The site on this 4Fe-4S ferredoxin-type domain-containing protein from Bacillaceae poses a problem of mixed chemistry. Its largely helical surface sets nonpolar side chains among acidic and basic ones, so a binder has to cover the greasy patches while accommodating both kinds of charge. All structures and binding outcomes here are computed, and none is measured.

Target sequence: MAHEQHQELIQTLHDCMAECNHCFDACLQEDDVKMMAKCIRLDRECADICNYLEQAISRNSPYVSDLAAVCAKICEDCGNECKKHDTDHCQKCAEACFKCAEACKKLA

Starting minibinder, 85 residues: DAYLRRRLEELQAQQAEIERVSAGSSPSDAPELLRQARAVQDPLTPVVLELHDHSDDEALVDEAFAVARRVSRGIRRYMEIIANQ

A model of the two together, with the target as the first chain:
Amino acid sequence: MAHEQHQELIQTLHDCMAECNHCFDACLQEDDVKMMAKCIRLDRECADICNYLEQAISRNSPYVSDLAAVCAKICEDCGNECKKHDTDHCQKCAEACFKCAEACKKLA
Amino acid sequence: DAYLRRRLEELQAQQAEIERVSAGSSPSDAPELLRQARAVQDPLTPVVLELHDHSDDEALVDEAFAVARRVSRGIRRYMEIIANQ
Repeated sequence: MAHEQHQELIQTLHDCMAECNHCFDACLQEDDVKMMAKCIRLDRECADICNYLEQAISRNSPYVSDLAAVCAKICEDCGNECKKHDTDHCQKCAEACFKCAEACKKLA
Repeated sequence: DAYLRRRLEELQAQQAEIERVSAGSSPSDAPELLRQARAVQDPLTPVVLELHDHSDDEALVDEAFAVARRVSRGIRRYMEIIANQ
């Protein structure tokens, strides 16, 4: 039941993870890749925490609330960094990250 | 800095070997090449970011990002081959 109750959040985590991984790869291909270093780091961090939280939810971990708080913070930081850049991949990543951060706050 | 330079050189050498094998490969080799390239990318990313954050050697930092870009291009190529069968 707990897993089913969180299915919308699990989908949001999946979408955010996919968008962050796409953004990570796209940032590495930009002409001024050094300018994207903070995006690259936060995309990696965000995708990893989203994946870990989804696993924790799926197995009813007693640490889901604490992990959700961390995930919300990382997603917010990733969104704030990515929105600074005009490229489509950064803007889409920022949108996905902010949506994910809001969803995670409800669980934290 | 010497530790991070050595790690970068090791990972760059691993990528160069992947590229050498790839030049003589067939499309059926792409899944294994992808696995190997991701095994380079995973440890390479923190090395590149640590150099960016802490090194005053701009040429070394530029080299680190160039290696990261090459690895990423290889991964895209192998994924494209797999998708086309």

On binder helix 2, Gln41 and Thr45 rest on target Phe24, Asp42 pairs with target Arg44, and Leu49 covers target Ala37, Ile40 and Arg41. On helix 3, Glu58 and Asp62 pair with target Lys34, Phe65 lies against target Val33 and Lys34, and Arg69, Ser72, Arg73 and Arg76 meet the target's Asp25 to Asp31 stretch. This design is the first incumbent, and each candidate is built on the incumbent of the moment.

The first candidate carries Q41L, T45Y and S72R. Against the target, it is predicted to perform far worse than the incumbent. The edits change both binder residues on target Phe24 and replace a serine that hydrogen-bonds to target Asp25 and Gln29. Crowding by tyrosine or arginine is plausible, but no reliable binding mode emerges, and no single edit can be blamed.

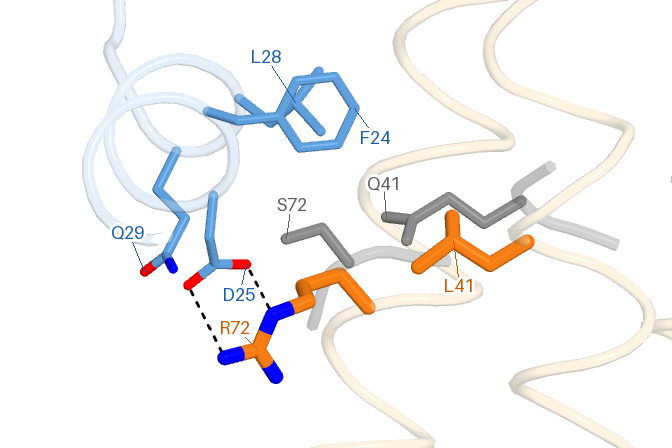
S72R and Q41L, with old side chains in gray, new ones in orange, and target Phe24, Asp25, Leu28 and Gln29 in blue. Each close-up shows one of several predicted models, with close polar atoms joined by dashes; the description keeps to bonds found in a majority of the models.

Next is D53N. Predicted affinity for the target: worsened. Binder Asp53, on helix 2, only grazes target Arg41, and asparagine keeps no lasting contact. The two side chains are close in size, which suggests that the negative charge is useful near that arginine even without a tight pairing.

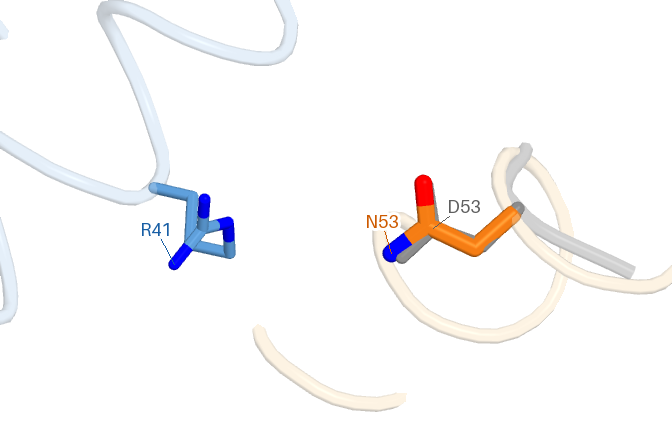
D53N with target Arg41.

Against the incumbent, the candidate with L49M, D53E and F65Y roughly ties on computed affinity and is not kept. Binder Met49 covers the same target residues as leucine, and Tyr65 the same as phenylalanine. Glu53 retains the charge but has no regular partner. Elsewhere, binder His52 leaves target Ala37 and binder Ser72 releases target Leu28 and Gln29, at no evident net cost.

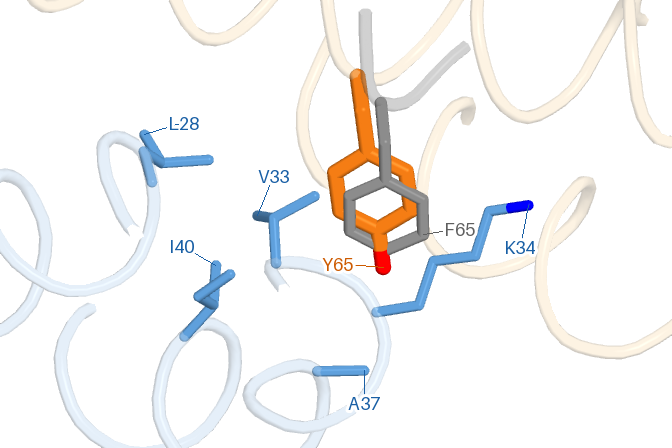
F65Y with target Leu28, Val33, Lys34, Ala37 and Ile40.

What S25A does to modelled binding, relative to the incumbent, is essentially nothing. This binder position lies in a loop, where neither serine nor alanine holds on to the target. Serine stays.

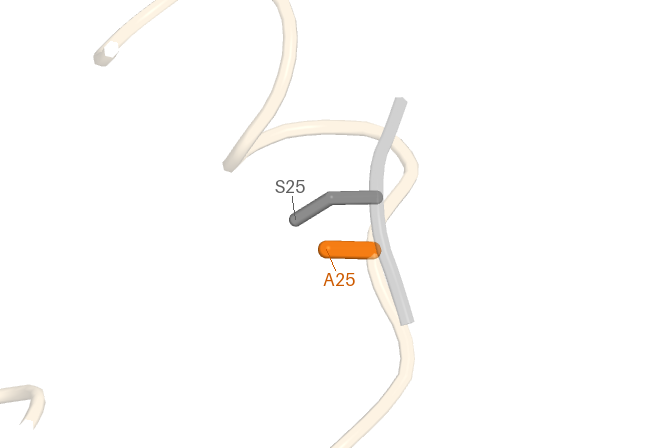
S25A, with no target residue near enough to draw.

The candidate with D42K, V61I and D62E is predicted to engage the target far less strongly than the incumbent does. Binder Asp42 forms a salt bridge with target Arg44, so a lysine there would bring like charges together. Binder Val61 and Asp62 both meet target Lys34, and their replacements are milder. Repulsion is a reasonable suspect, though it is not isolated and the new complex is too uncertain to read.

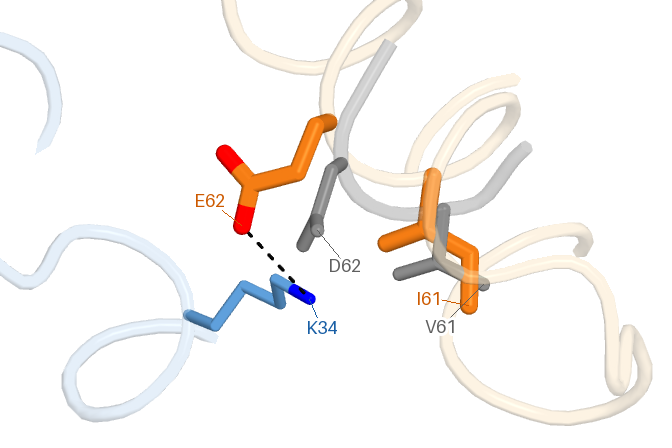
D62E and V61I with target Lys34.

With D53P, expected binding trails that of the incumbent by a wide margin. The light touch on target Arg41 gives way to a binder with no dependable placement. Proline removes the charge and also lacks the backbone NH that a helix uses, so distortion of helix 2 may explain why it costs more than asparagine.

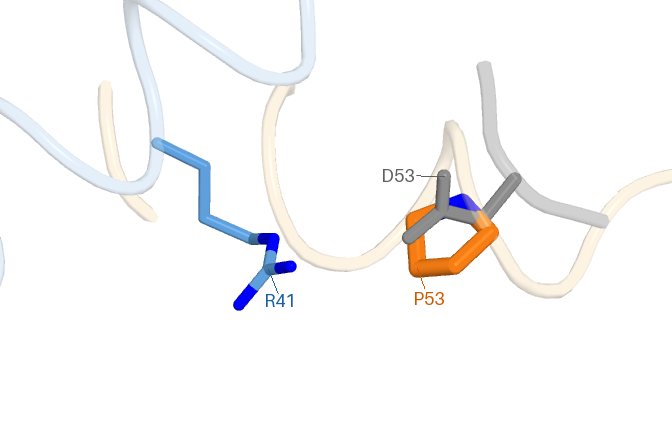
D53P with target Arg41.

The D42K, L49R and D53I form performs far worse than the incumbent in the prediction. The binder gives up two acids near target Arg41 and Arg44, gains two positive charges, and loses the leucine covering target Ala37 and Ile40. No trustworthy arrangement results. The combination probably clashes with this basic and nonpolar patch.

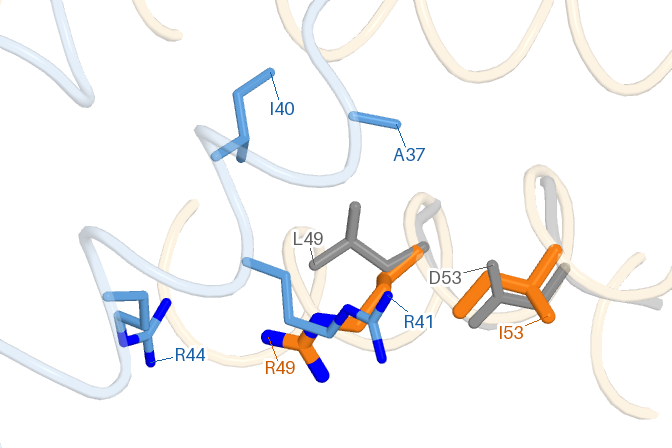
L49R and D53I overlaid on the earlier design's pose, with target Ala37, Ile40, Arg41 and Arg44.

Q41V, V61A and F65Y go in together. Computed affinity: much worsened. The first two edits shorten binder side chains that lean on target Phe24 and Lys34, respectively, and the new contacts cannot be assigned. Tyr65 is tolerated in an earlier combination, which points suspicion toward the shortened pair without settling the matter.

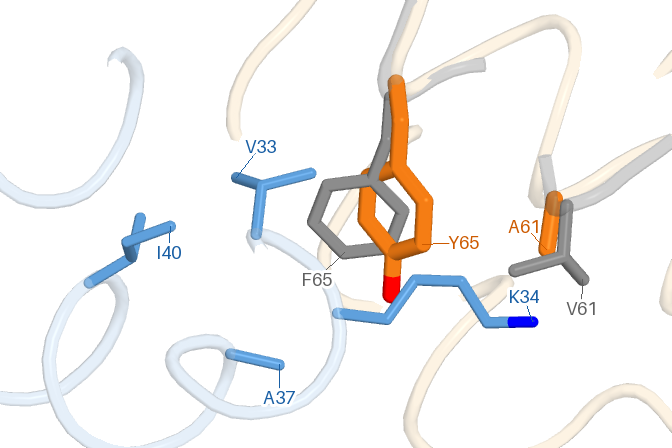
F65Y and V61A overlaid on the earlier design's pose, with target Val33, Lys34, Ala37 and Ile40.

Against the incumbent, S72G wins on predicted affinity and is carried forward. Glycine gives up the serine's hydrogen bonds to target Asp25 and Gln29, and only brushes target Leu28 and Gln29. The binder shifts: its Gln41 and Thr45 now reach target Leu28, and its Arg38 replaces Arg76 as the salt-bridge partner of target Asp25. Removing a side chain from helix 3 seems to allow a seating worth more than the lost bonds.

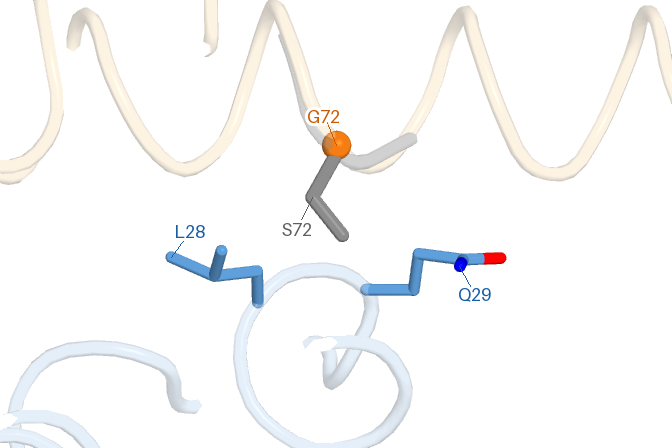
S72G with target Leu28 and Gln29, the old binder superposed on the new pose.

What H52N, G72Q and M79H together do to modelled binding is improve it, making this candidate the incumbent. Binder Gln72 hydrogen-bonds to target Asp25 and lies against both it and Leu28. Binder Asn52 only skims target Lys34 and Ala37, where histidine rested on Ala37, and His79 loses the methionine's faint contact with target Gln29.

The binder moves again and sheds the contacts gained with S72G. Instead, its Gln41 meets target Phe24, its Val61 meets target Lys34, and its Arg69 bonds to the backbone of target Leu28. Position 72 thus appears compatible with more than one seating, although the gain belongs to the three edits jointly.

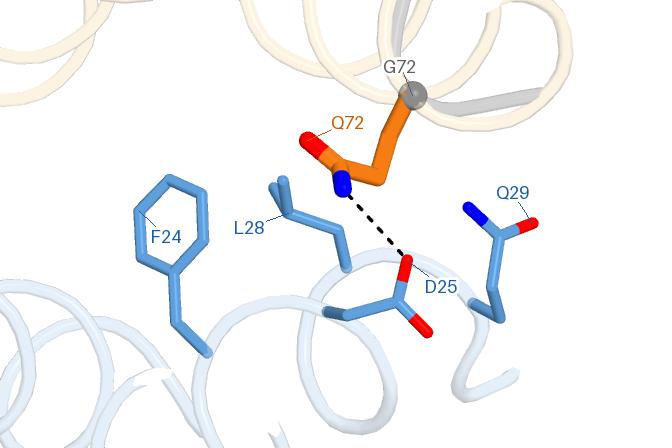
G72Q with target Phe24, Asp25, Leu28 and Gln29, the old binder superposed on the new pose.

The candidate with D42E, N52L and R73S is expected to engage the target less strongly than the incumbent does. Binder Glu42 loses the salt bridge to target Arg44 despite keeping its charge, Ser73 loses the hydrogen bond to target Gln29, and Gln72 no longer presses on target Asp25. New packing, of binder Leu52 on target Lys34 and binder Phe65 on target Leu28, apparently does not compensate.

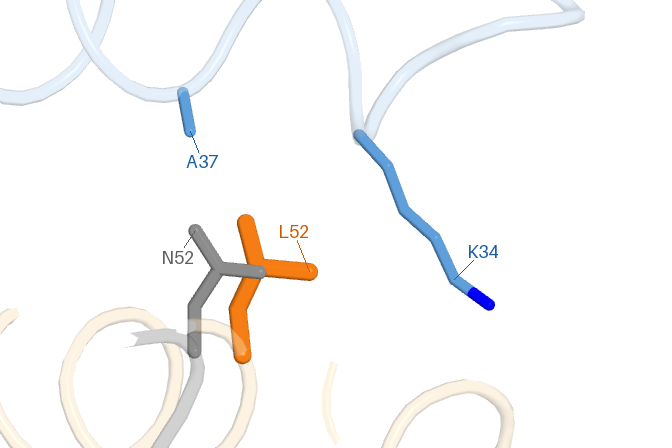
N52L with target Lys34 and Ala37.

With F65H, predicted binding falls far behind that of the incumbent. Binder Phe65 covers target Val33 and Lys34, whereas the histidine form finds no convincing fit. Valine and the hydrocarbon stem of lysine offer a nonpolar surface, for which a smaller, more polar ring is probably a poor partner.

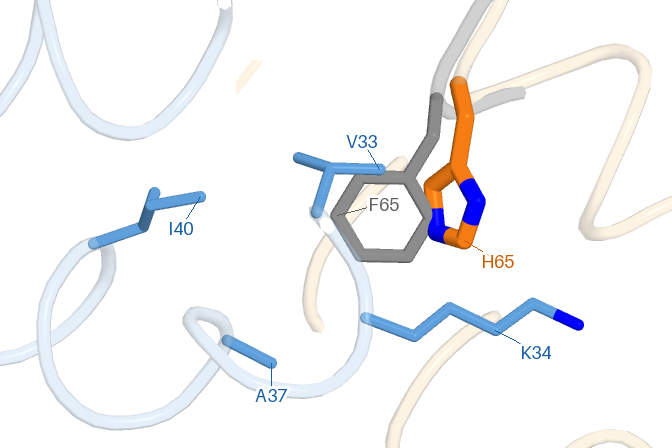
F65H overlaid on the earlier design's pose, with target Val33, Lys34, Ala37 and Ile40.

The E58D form is computed to perform on a par with the incumbent and is not adopted. The shorter acid on binder helix 3 reduces a salt bridge with target Lys34 to a glancing contact. That bridge seems dispensable, perhaps because binder Asp62 is available to the same lysine.

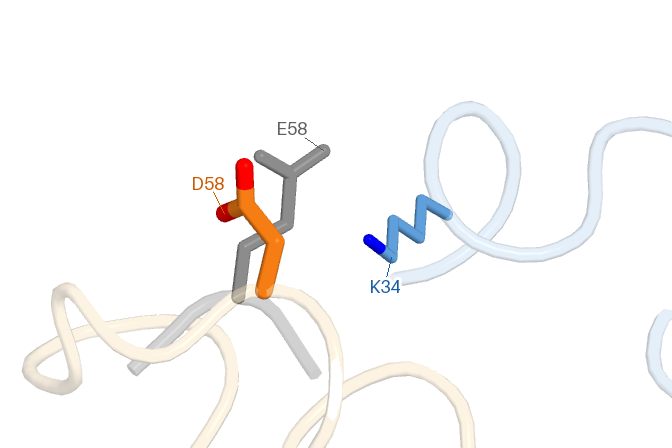
E58D with target Lys34.

Next come Q41L, D42K and Q72R. Modelled affinity: sharply worsened. The edits replace the binder's partners for target Phe24, Arg44 and Asp25, respectively, and leave the complex unresolved. Leu41, Lys42 and Arg72 each appear in an earlier large loss, but always alongside other edits, so their individual costs are unknown.

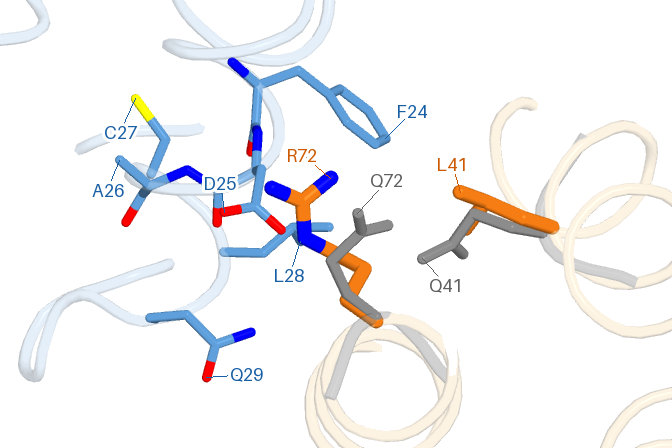
Q72R and Q41L overlaid on the earlier design's pose, with target Phe24, Asp25, Leu28 and Gln29.

Against the incumbent, the candidate with F65W, Q72G and H79K wins on predicted affinity and takes its place. The broader ring of binder Trp65 keeps target Val33 and Lys34 and adds Ala37. Binder Lys79 hydrogen-bonds to target Gln29, where histidine had no partner, while Gly72 gives up the glutamine's bond to target Asp25.

The binder shifts, and the contacts seen with S72G return: its Arg38 pairs with target Asp25, and its Gln41 and Thr45 cover target Leu28. In exchange, binder Gln41, Val61 and Arg69 release target Phe24, Lys34 and the Leu28 backbone, respectively. Wider packing, the new hydrogen bond and the reseating may all contribute.

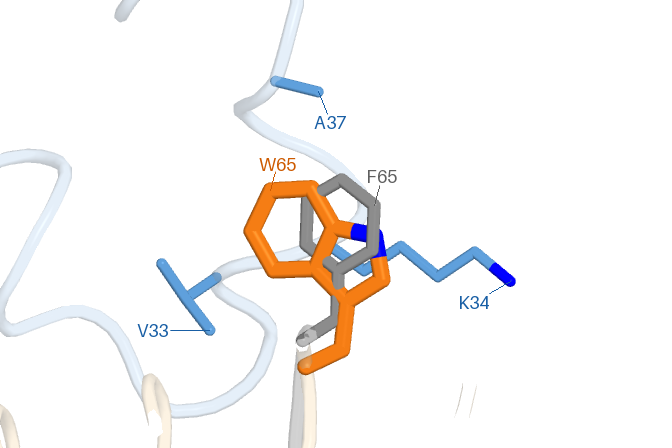
F65W with target Val33, Lys34 and Ala37, the old binder superposed on the new pose.

What N52S, D53E and W65H do to computed binding, relative to the incumbent, is reduce it greatly. In the incumbent, binder Asn52 is marginal, Asp53 now forms a salt bridge with target Arg41, and Trp65 spans the nonpolar patch. The candidate has no credible docking geometry. Given the result for F65H alone, histidine is the likeliest cause, though lengthening the acid could also matter.

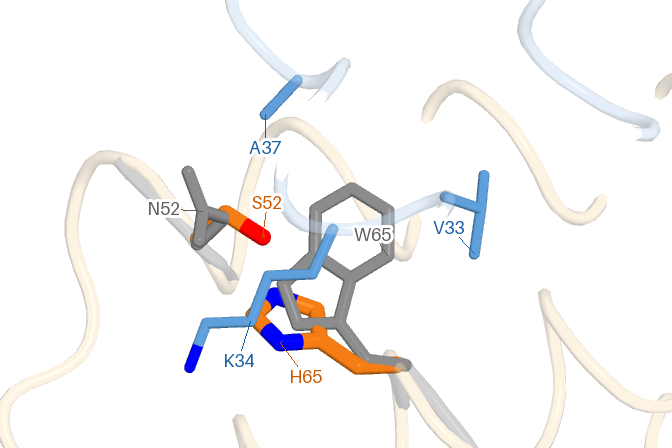
W65H and N52S overlaid on the earlier design's pose, with target Val33, Lys34 and Ala37.

The A13E candidate is predicted to engage the target about as strongly as the incumbent does. The position lies on binder helix 1, and neither side chain makes a persistent contact with the target. Alanine stays.

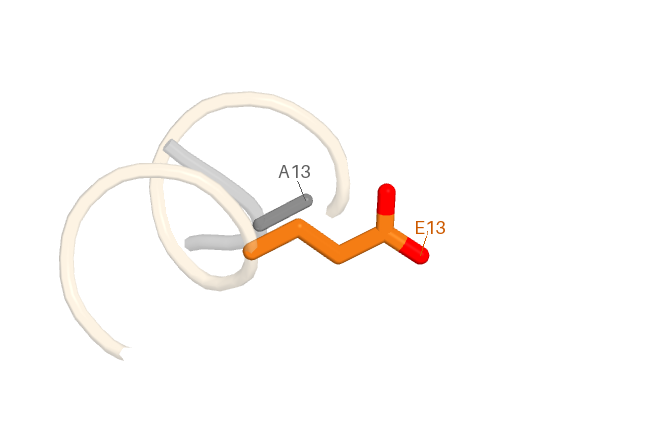
A13E, with no target residue near enough to draw.

The best design overall is the incumbent produced by F65W, Q72G and H79K. It differs from the start by H52N, F65W, S72G and M79K, is predicted to bind far better, and has a confidently modelled interface.

Final sequence: DAYLRRRLEELQAQQAEIERVSAGSSPSDAPELLRQARAVQDPLTPVVLELNDHSDDEALVDEAWAVARRVGRGIRRYKEIIANQ

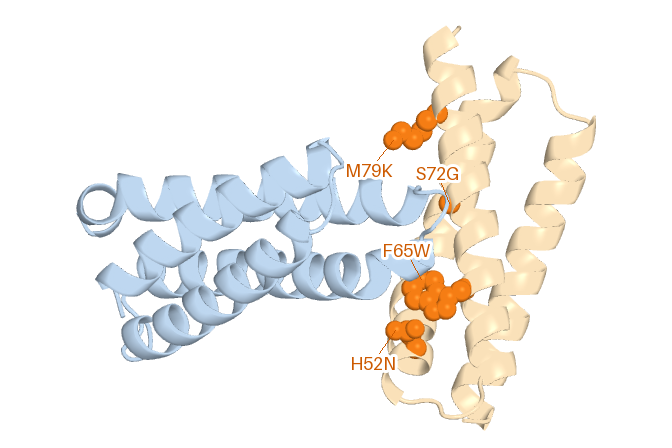
The whole final complex, with the target in pale blue, the binder in pale orange, and side chains that differ from the start as orange spheres.

The predictions favor a binder that presents nonpolar side chains on helices 2 and 3, bordered by complementary charges. The clearest preference is for a large aromatic at binder position 65, over target Val33, Lys34 and Ala37. The best design uses tryptophan there, supported by binder Leu49 on target Ile40 and Arg41, Thr45 on target Phe24 and Leu28, and Gln41 on target Leu28. Glycine at binder position 72 is the only edit predicted to help on its own, though glutamine also fits within an improved combination.

Around this core, the favored design places binder Asp53 and Asp62 opposite target Arg41 and Lys34. Its basic Arg38, Arg69, Arg76 and Lys79 face the acidic and polar region of target Asp25, Gln29 and Asp31, with binder Ile75 lying against that glutamine. Keeping binder Asp42 also looks prudent: its salt bridge is not among the final contacts, but every combination that replaces it fares worse.

The predictions argue most directly against histidine at binder position 65 and proline or asparagine at 53. On the weaker evidence of combined edits, they also disfavor arginine at binder position 72 and positive charge at 42 or 49, next to the target's own arginines.